The starting design was a 91-residue minibinder that laid its third and fourth helices against a set of strands and loops on an Ig-like C2-type domain of human pregnancy-specific beta-1-glycoprotein 3.

Target sequence: PKPSISSSNLYPREDMEAVSLTCDPETPDASYLWWMNGQSLPMTHSLQLSKNKRTLFLFGVTKYTAGPYECEIRNPVSASRSDPVTLN

Starting design: SKEEEENRKLQKKVIKVLEELLNDEDFKKVPKKHRSQFKGTLDFLKEKNEEKPFSREHIKAMIRLIIFQLRKLKVKALDKYIKKFEKILNQ

A model of the two together, with the target as the first chain:
């Protein structure tokens, strides 16, 4: 099935608010990839990935980091990308 | 550095309370998808604590997120953890 992104808070109100985005569902033996604004995810101080890359932490959401975000679940035989999610 | 040592101590306090939360019998009754978000945060904090702790500002932002998520669960038995996190936040 097609992955989806869940957000810990759809309406962050301050630049220093943390938000986590999770690529669902948890898929054993799969790898996860993320895109922001159609590009590979920039690795910055305010955008950090967990070790297994399933969870993305955003420290401070601005107009430049609101998205849209997409995640992709890959295994050896297939790849499937989520619909985009934009933070408000 | 001295700032790094201070941040590591703060982050360890957050880790300790999260570990207590995850082992709480009333928390284990919460649906798995919500519990897994707290577990993910704990694992990330532990991973970074071994290398270089988060900044004070980032640690506080994560505490505020944890409190927000706990309040959304609306489980009164878990309010004691909200109070513990608030105490850490106000240090």
């Amino acid at each position: 099935p097609k992955p989806s992104i869940s957000s810990s808070n759809l309406y962050p109100r301050e630049d220093m608010e943390a938000v986590s985005l999770t690529c669902d569902p948890e898929t054993p033996d799969a790898s996860y990839l993320w895109w922001m604004n159609g590009q590979s995810l920039p690795m910055t101080h305010s955008l950090q990935l967990s070790k297994n890359k399933r969870t993305l932490f955003l420290f401070g959401v601005t107009k430049y980091t609101a998205g849209p975000y997409e995640c992709e679940i890959r295994n050896p035989v297939s790849a499937s990308r989520s619909d985009p999610v934009t933070l408000n | 550095s001295k700032e790094e040592e201070e941040n590591r101590k703060l982050q360890k306090k957050v880790i300790k309370v999260l570990e207590e939360l995850l082992n709480d019998e009333d928390f284990k009754k919460v649906p798995k998808k919500h519990r897994s978000q707290f577990k993910g945060t704990l694992d990330f904090l532990k991973e970074k604590n071994e290398e270089k702790p988060f900044s004070r500002e980032h640690i506080k932002a994560m505490i505020r997120l944890i409190i927000f998520q706990l309040r959304k669960l609306k489980v009164k038995a878990l309010d004691k953890y909200i109070k513990k996190f608030e105490k850490i936040l106000n240090q």

On helix 3, the binder's Thr41 and Phe44 met the target's Phe57, and Glu47 lay against target Lys51. The binder's Phe54, in a loop, joined His58 and Met62 of helix 4 around target Phe59. Farther along that helix, Leu65, Phe68 and Gln69 covered target loop residues Ser8, Asn9 and Ala18.

Every effect reported here rests on a computed assessment of a predicted structure; nothing was measured. Each step mutated the best design so far, called the reference, and was compared with it.

Step 1 was Q37H+L65F. Basically, the pair pushed predicted binding downward. Gln37 on helix 3 had only grazed target Ser6, while Leu65 on helix 4 had rested on target Ser8 and Ala18. The variant could not be placed reliably, so its contacts are unknown. A rigid ring may fit poorly where leucine sat, but either mutation could have contributed.

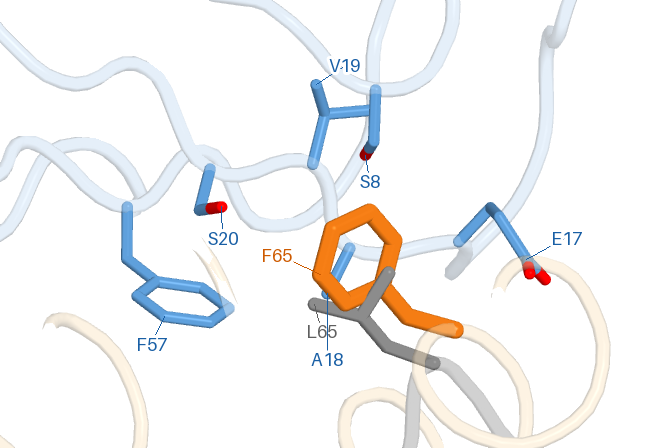
L65F near target Ser8, Ala18, Val19 and Ser20, with the old side chain gray, the new one orange and target residues blue. Each close-up shows one of several predicted models, with close polar atoms joined by dashes; only those that persist from model to model count as bonds in the text.

Step 2 tried F44G on helix 3. Here's what it did to this binder: it left predicted affinity about the same. Phe44 had covered target Gln48, Leu49, Ser50 and Phe57, whereas glycine merely brushed the last two. A new hydrogen bond from binder Glu47 to the backbone of target Asn52 may have offset the lost packing. The starting design remained the reference.

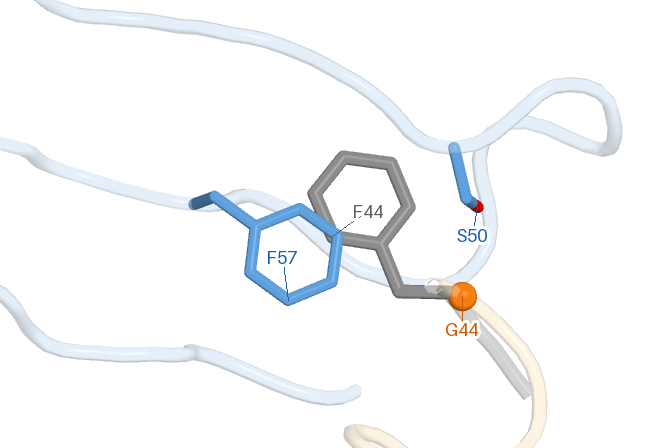
F44G beside target Ser50 and Phe57, with the old binder laid onto the new pose.

Step 3 was H58N, on helix 4. The way I see it, this was a non-event for predicted binding. Asparagine leaned on target Phe59 as histidine had, which suggests that this contact did not require a ring. The mutation was not kept.

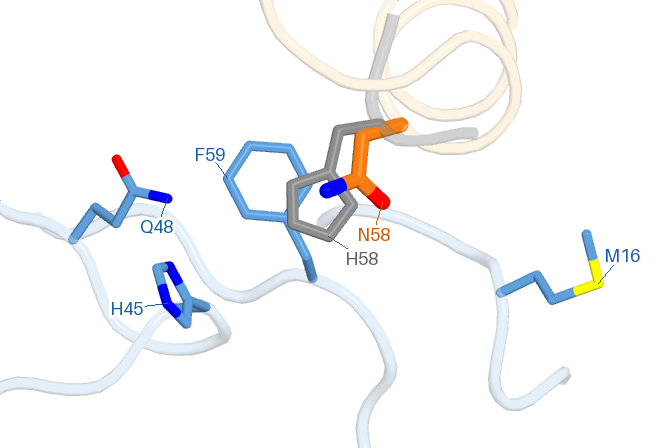
H58N with target Met16, His45, Gln48 and Phe59.

Step 4 put R64W+F68W on helix 4. Basically, modelled binding fell a long way. Arg64 had skimmed target Met16 and Glu17, and Phe68 had sat against target Asn9. With no trustworthy pose for the variant, added bulk and the loss of a positive charge near Glu17 were only possible explanations.

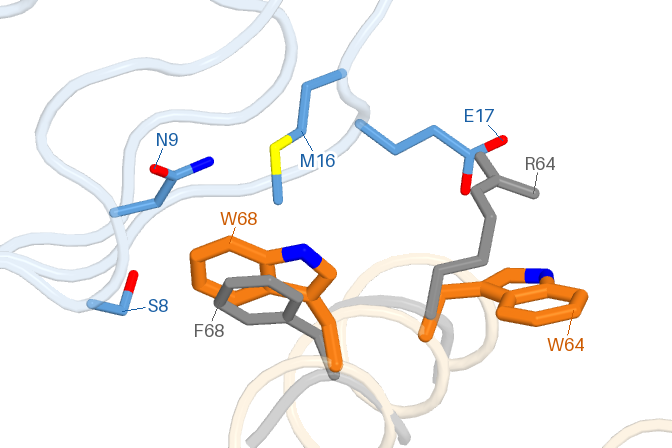
R64W+F68W alongside target Ser8, Asn9, Met16 and Glu17.

Step 5 made Q69H, and here's what that did: it sharply lowered predicted affinity. Gln69 on helix 4 had rested against target Ser8, and the histidine version found no convincing placement. Glutamine's flexible, polar side chain may suit that small hydroxyl-bearing residue better than a ring does.

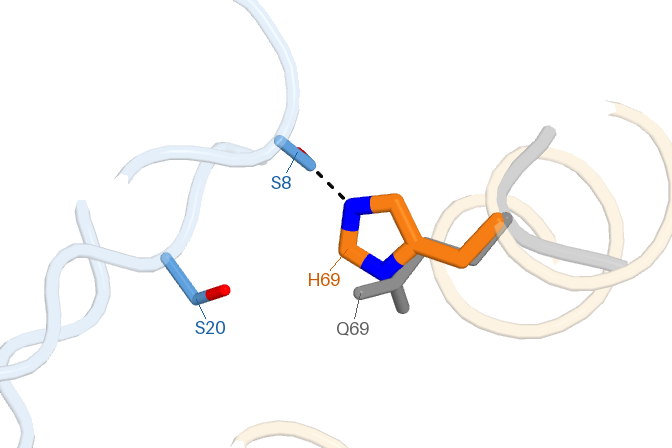
Q69H next to target Ser8 and Ser20.

Step 6 combined H58I+L65F. As I see it, this was a large loss for predicted binding. His58 had touched target Phe59, and Leu65 target Ser8 and Ala18, but the new arrangement was too uncertain to read. L65F had now appeared in two losing pairs, which made it a suspect without clearing its partners.

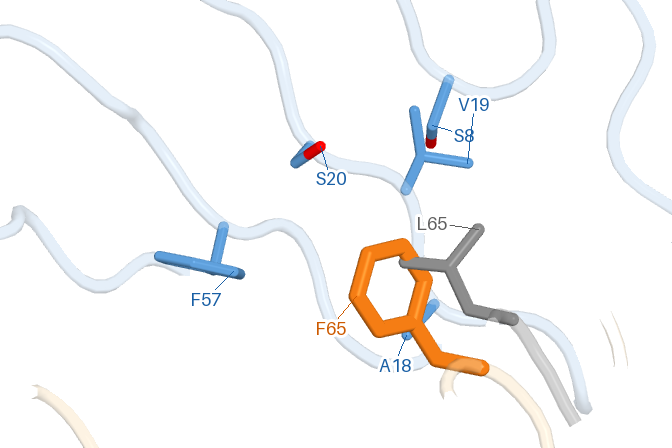
L65F among target Ser8, Ala18, Val19, Ser20 and Phe57.

Step 7 was S55D, in the loop before helix 4. Basically, it moved expected binding nowhere. Serine had no consistent partner on the target, while aspartate formed a hydrogen bond to target His45. Such a bond may only repay the cost of pulling polar groups out of water. Ser55 stayed.

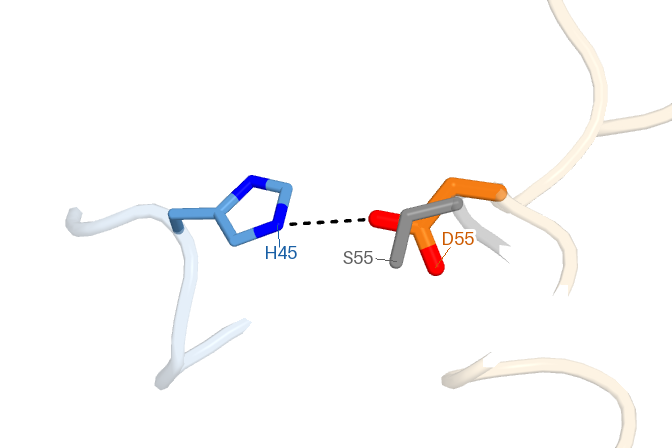
S55D and target His45.

Step 8 paired F44S+F54A. Here's what happened: computed affinity dropped steeply. Phe44 had covered the target's Gln48 to Ser50 stretch and Phe57, and Phe54 had met target Phe59. No dependable pose emerged without them. Since glycine had been tolerated at 44, I suspect the loss of Phe54, or of both rings together, though F54A was never tried alone.

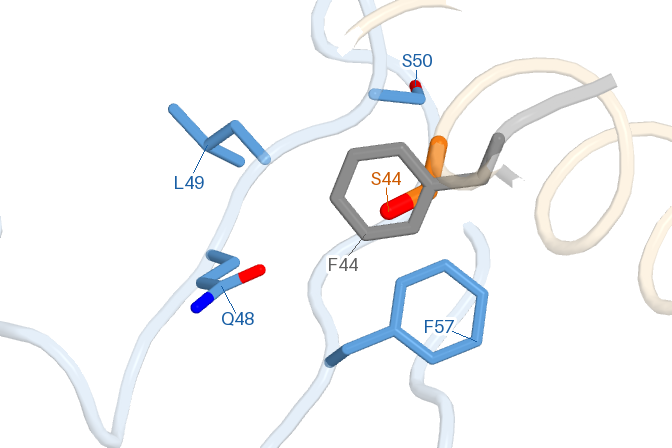
F44S facing target Gln48, Leu49, Ser50 and Phe57.

Step 9 tried L65M. The way I see it, this was a gain for predicted binding. Methionine kept leucine's contacts with target Ser8 and Ala18 and also reached Val19 and Ser20 on the adjoining strand. Its longer, unbranched side chain could probably follow a surface that forked leucine could not. This variant became the reference.

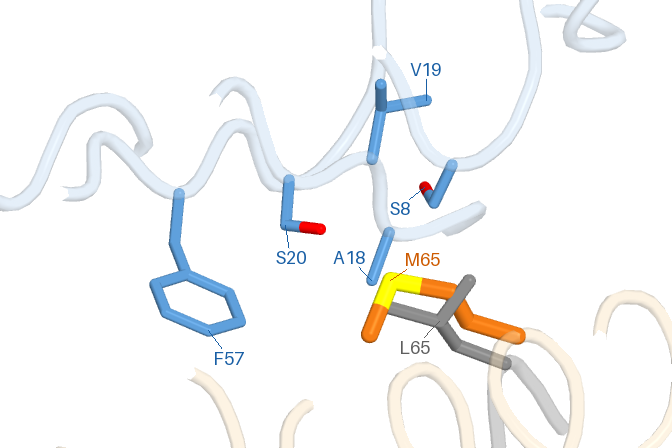
L65M with target Ser8, Ala18, Val19, Ser20 and Phe57.

Step 10 was E47H, on helix 3. Basically, modelled binding held level. In the reference, Glu47 lay along target Lys51 and hydrogen-bonded to its backbone. Histidine kept the packing without the bond, so that bond seemed to contribute little. The mutation was not carried forward.

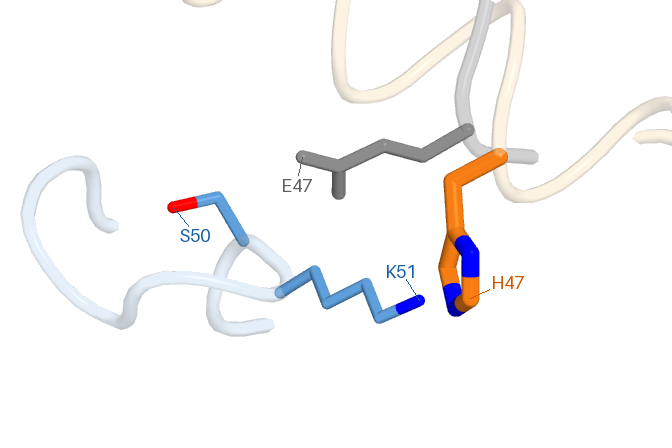
E47H beside target Ser50 and Lys51.

Step 11 made M65F. Here's what it did to the binder: it greatly lowered predicted affinity. Phenylalanine still touched target Ala18, Val19 and Ser20 but let go of Ser8, while binder Gln69 gained a hydrogen bond to that serine and binder Lys72 gained one to its backbone. Those contacts hardly explain so large a drop. A poor fit for the rigid ring is my inference, and it agrees with both earlier pairs containing L65F.

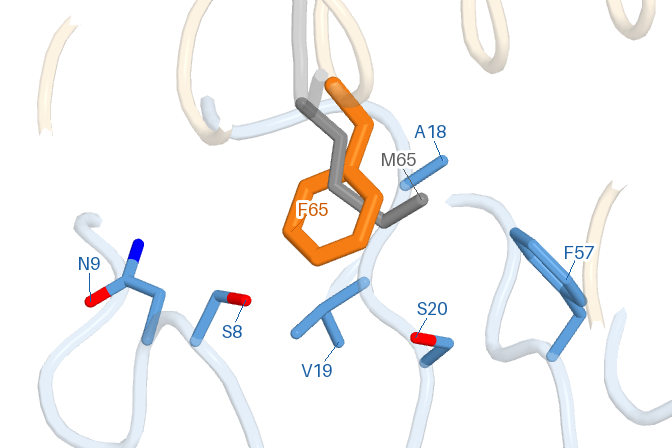
M65F near target Ser8, Asn9, Ala18, Val19 and Ser20.

Step 12 brought G40L+E57R. To my eye, the pair was a win for computed binding. Gly40 on helix 3 had scarcely reached target Thr55 and Phe57, whereas leucine settled against target Thr22. On helix 4, Glu57 had touched target Met16, but arginine found no steady partner.

Other contacts shifted too. Binder Phe44 traded target Gln48 and Leu49 for Phe59, binder Ala61 made a backbone-to-backbone hydrogen bond with target Ala18, and binder Arg64 came to rest on target Met16. Binder Gln37 lost a hydrogen bond to target Ser6. Leucine may have filled a gap, and arginine may have suited the acidic target loop holding Asp15 and Glu17, but their effects could not be separated. Both entered the reference.

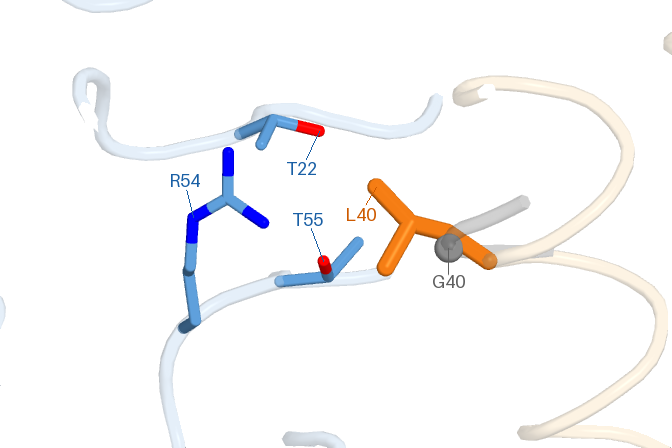
G40L with target Thr22, Arg54 and Thr55.

Step 13 was A61M, on helix 4. Basically, it pushed predicted binding upward. Alanine had touched target Glu17 and Ala18. Methionine preserved those contacts and the backbone hydrogen bond to Ala18, and extended to target Asp15, Met16 and Phe59. Binder Arg57 also formed a salt bridge with target Asp15. The longer side chain probably filled space between the target's loop and its aromatic strand surface, and it was carried forward.

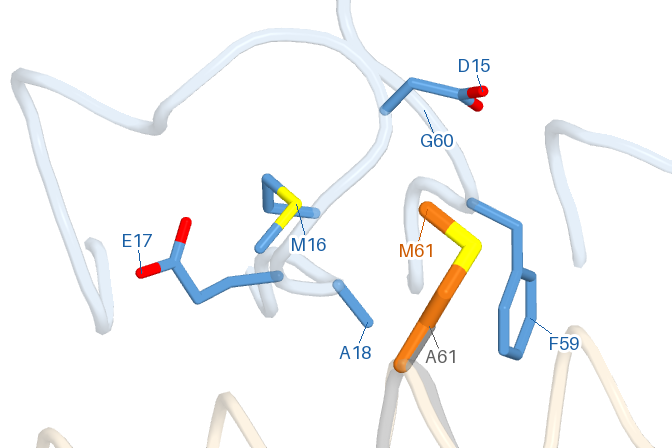
A61M among target Asp15, Met16, Glu17, Ala18 and Phe59.

Step 14 tried F68W alone. Here's what came of it: expected affinity was essentially unchanged. Tryptophan kept the contact with target Asn9 and added Ser8, while binder Gln37 lost a hydrogen bond it had been making to target Thr22. This tolerance pointed toward R64W as the trouble in step 4, although the reference had changed since then. Phe68 stayed.

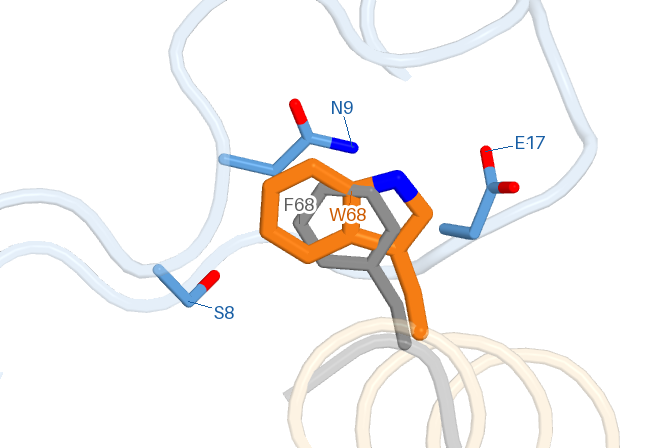
F68W beside target Ser8, Asn9 and Glu17.

Step 15 was F44L. The way I see it, this was a loss for modelled binding. Phe44 had spanned target Ser50, Phe57 and Phe59, but leucine reached only Phe57. Binder Gln37 and Leu40 also lost their hold on target Thr22, and binder Met65 left target Ser20. Given that glycine had been harmless in the starting design, the ring may have come to matter only after it shifted onto Phe59.

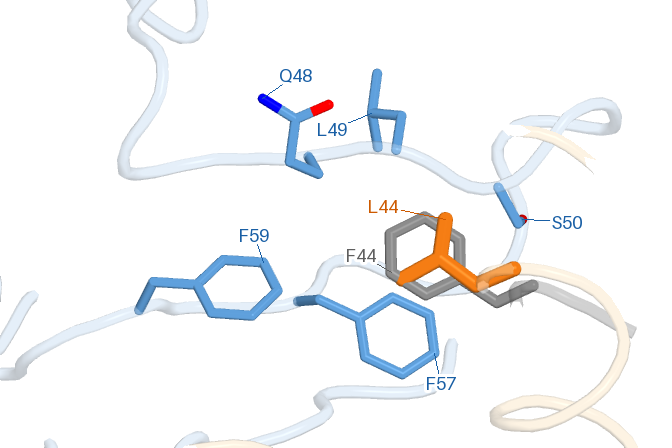
F44L near target Ser50, Phe57 and Phe59.

Step 16 made F44W. Basically, it drove predicted binding far downward. Tryptophan retained target Ser50, Phe57 and Phe59 and added Gln48. Elsewhere, however, hydrogen bonds from binder Gln37 to target Thr22 and from binder Glu47 to the backbone of target Lys51 disappeared, and binder Met65 came off target Phe57. The larger ring may have won its local contact by unseating both helices.

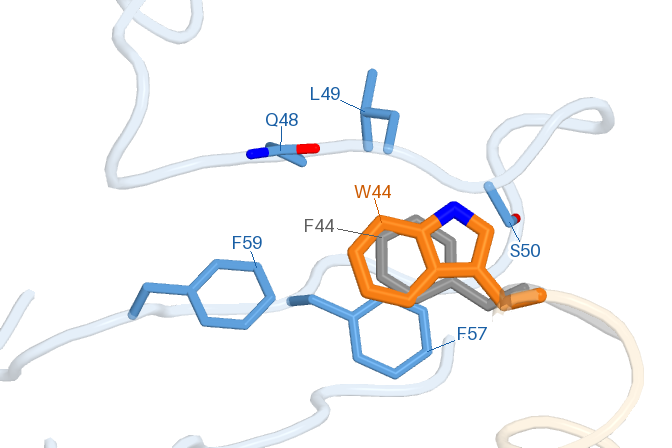
F44W with target Gln48, Ser50, Phe57 and Phe59.

The best design overall came from step 13 and carried G40L+E57R+A61M+L65M. It was predicted to bind far better than the start, with a confidently modelled interface.

Final design: SKEEEENRKLQKKVIKVLEELLNDEDFKKVPKKHRSQFKLTLDFLKEKNEEKPFSRRHIKMMIRMIIFQLRKLKVKALDKYIKKFEKILNQ

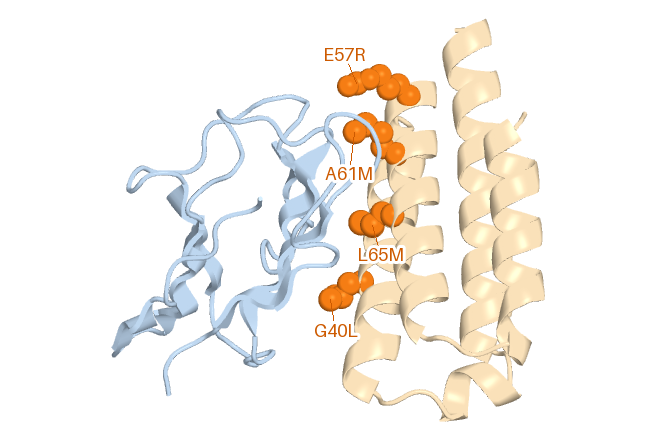
The whole final complex, with the target pale blue, the binder pale orange and the side chains changed by G40L+E57R+A61M+L65M as orange spheres.

For this target, the predictions favored hydrophobic cover over its Phe57 and Phe59, supplied by binder Phe44, Phe54 and Met62, together with long, flexible side chains along its Asp15 to Ser20 stretch. Methionines at binder positions 61 and 65 had the clearest support, since each helped as a single mutation. Leu40 and Arg57 were favored as a pair, ending up against target Thr22 and Asp15 respectively. Glutamine was preferred to histidine at binder position 69, beside target Ser8.

Binder positions 47, 55, 58 and 68 each tolerated the single mutation tried there, and an extra hydrogen bond was no guarantee of better predicted binding. The computed results argued against phenylalanine at 65, tryptophans at both 64 and 68, and removing the rings at 44 and 54 together. Once binder Phe44 spanned target Phe57 and Phe59, they favored keeping it over either the smaller leucine or the larger tryptophan.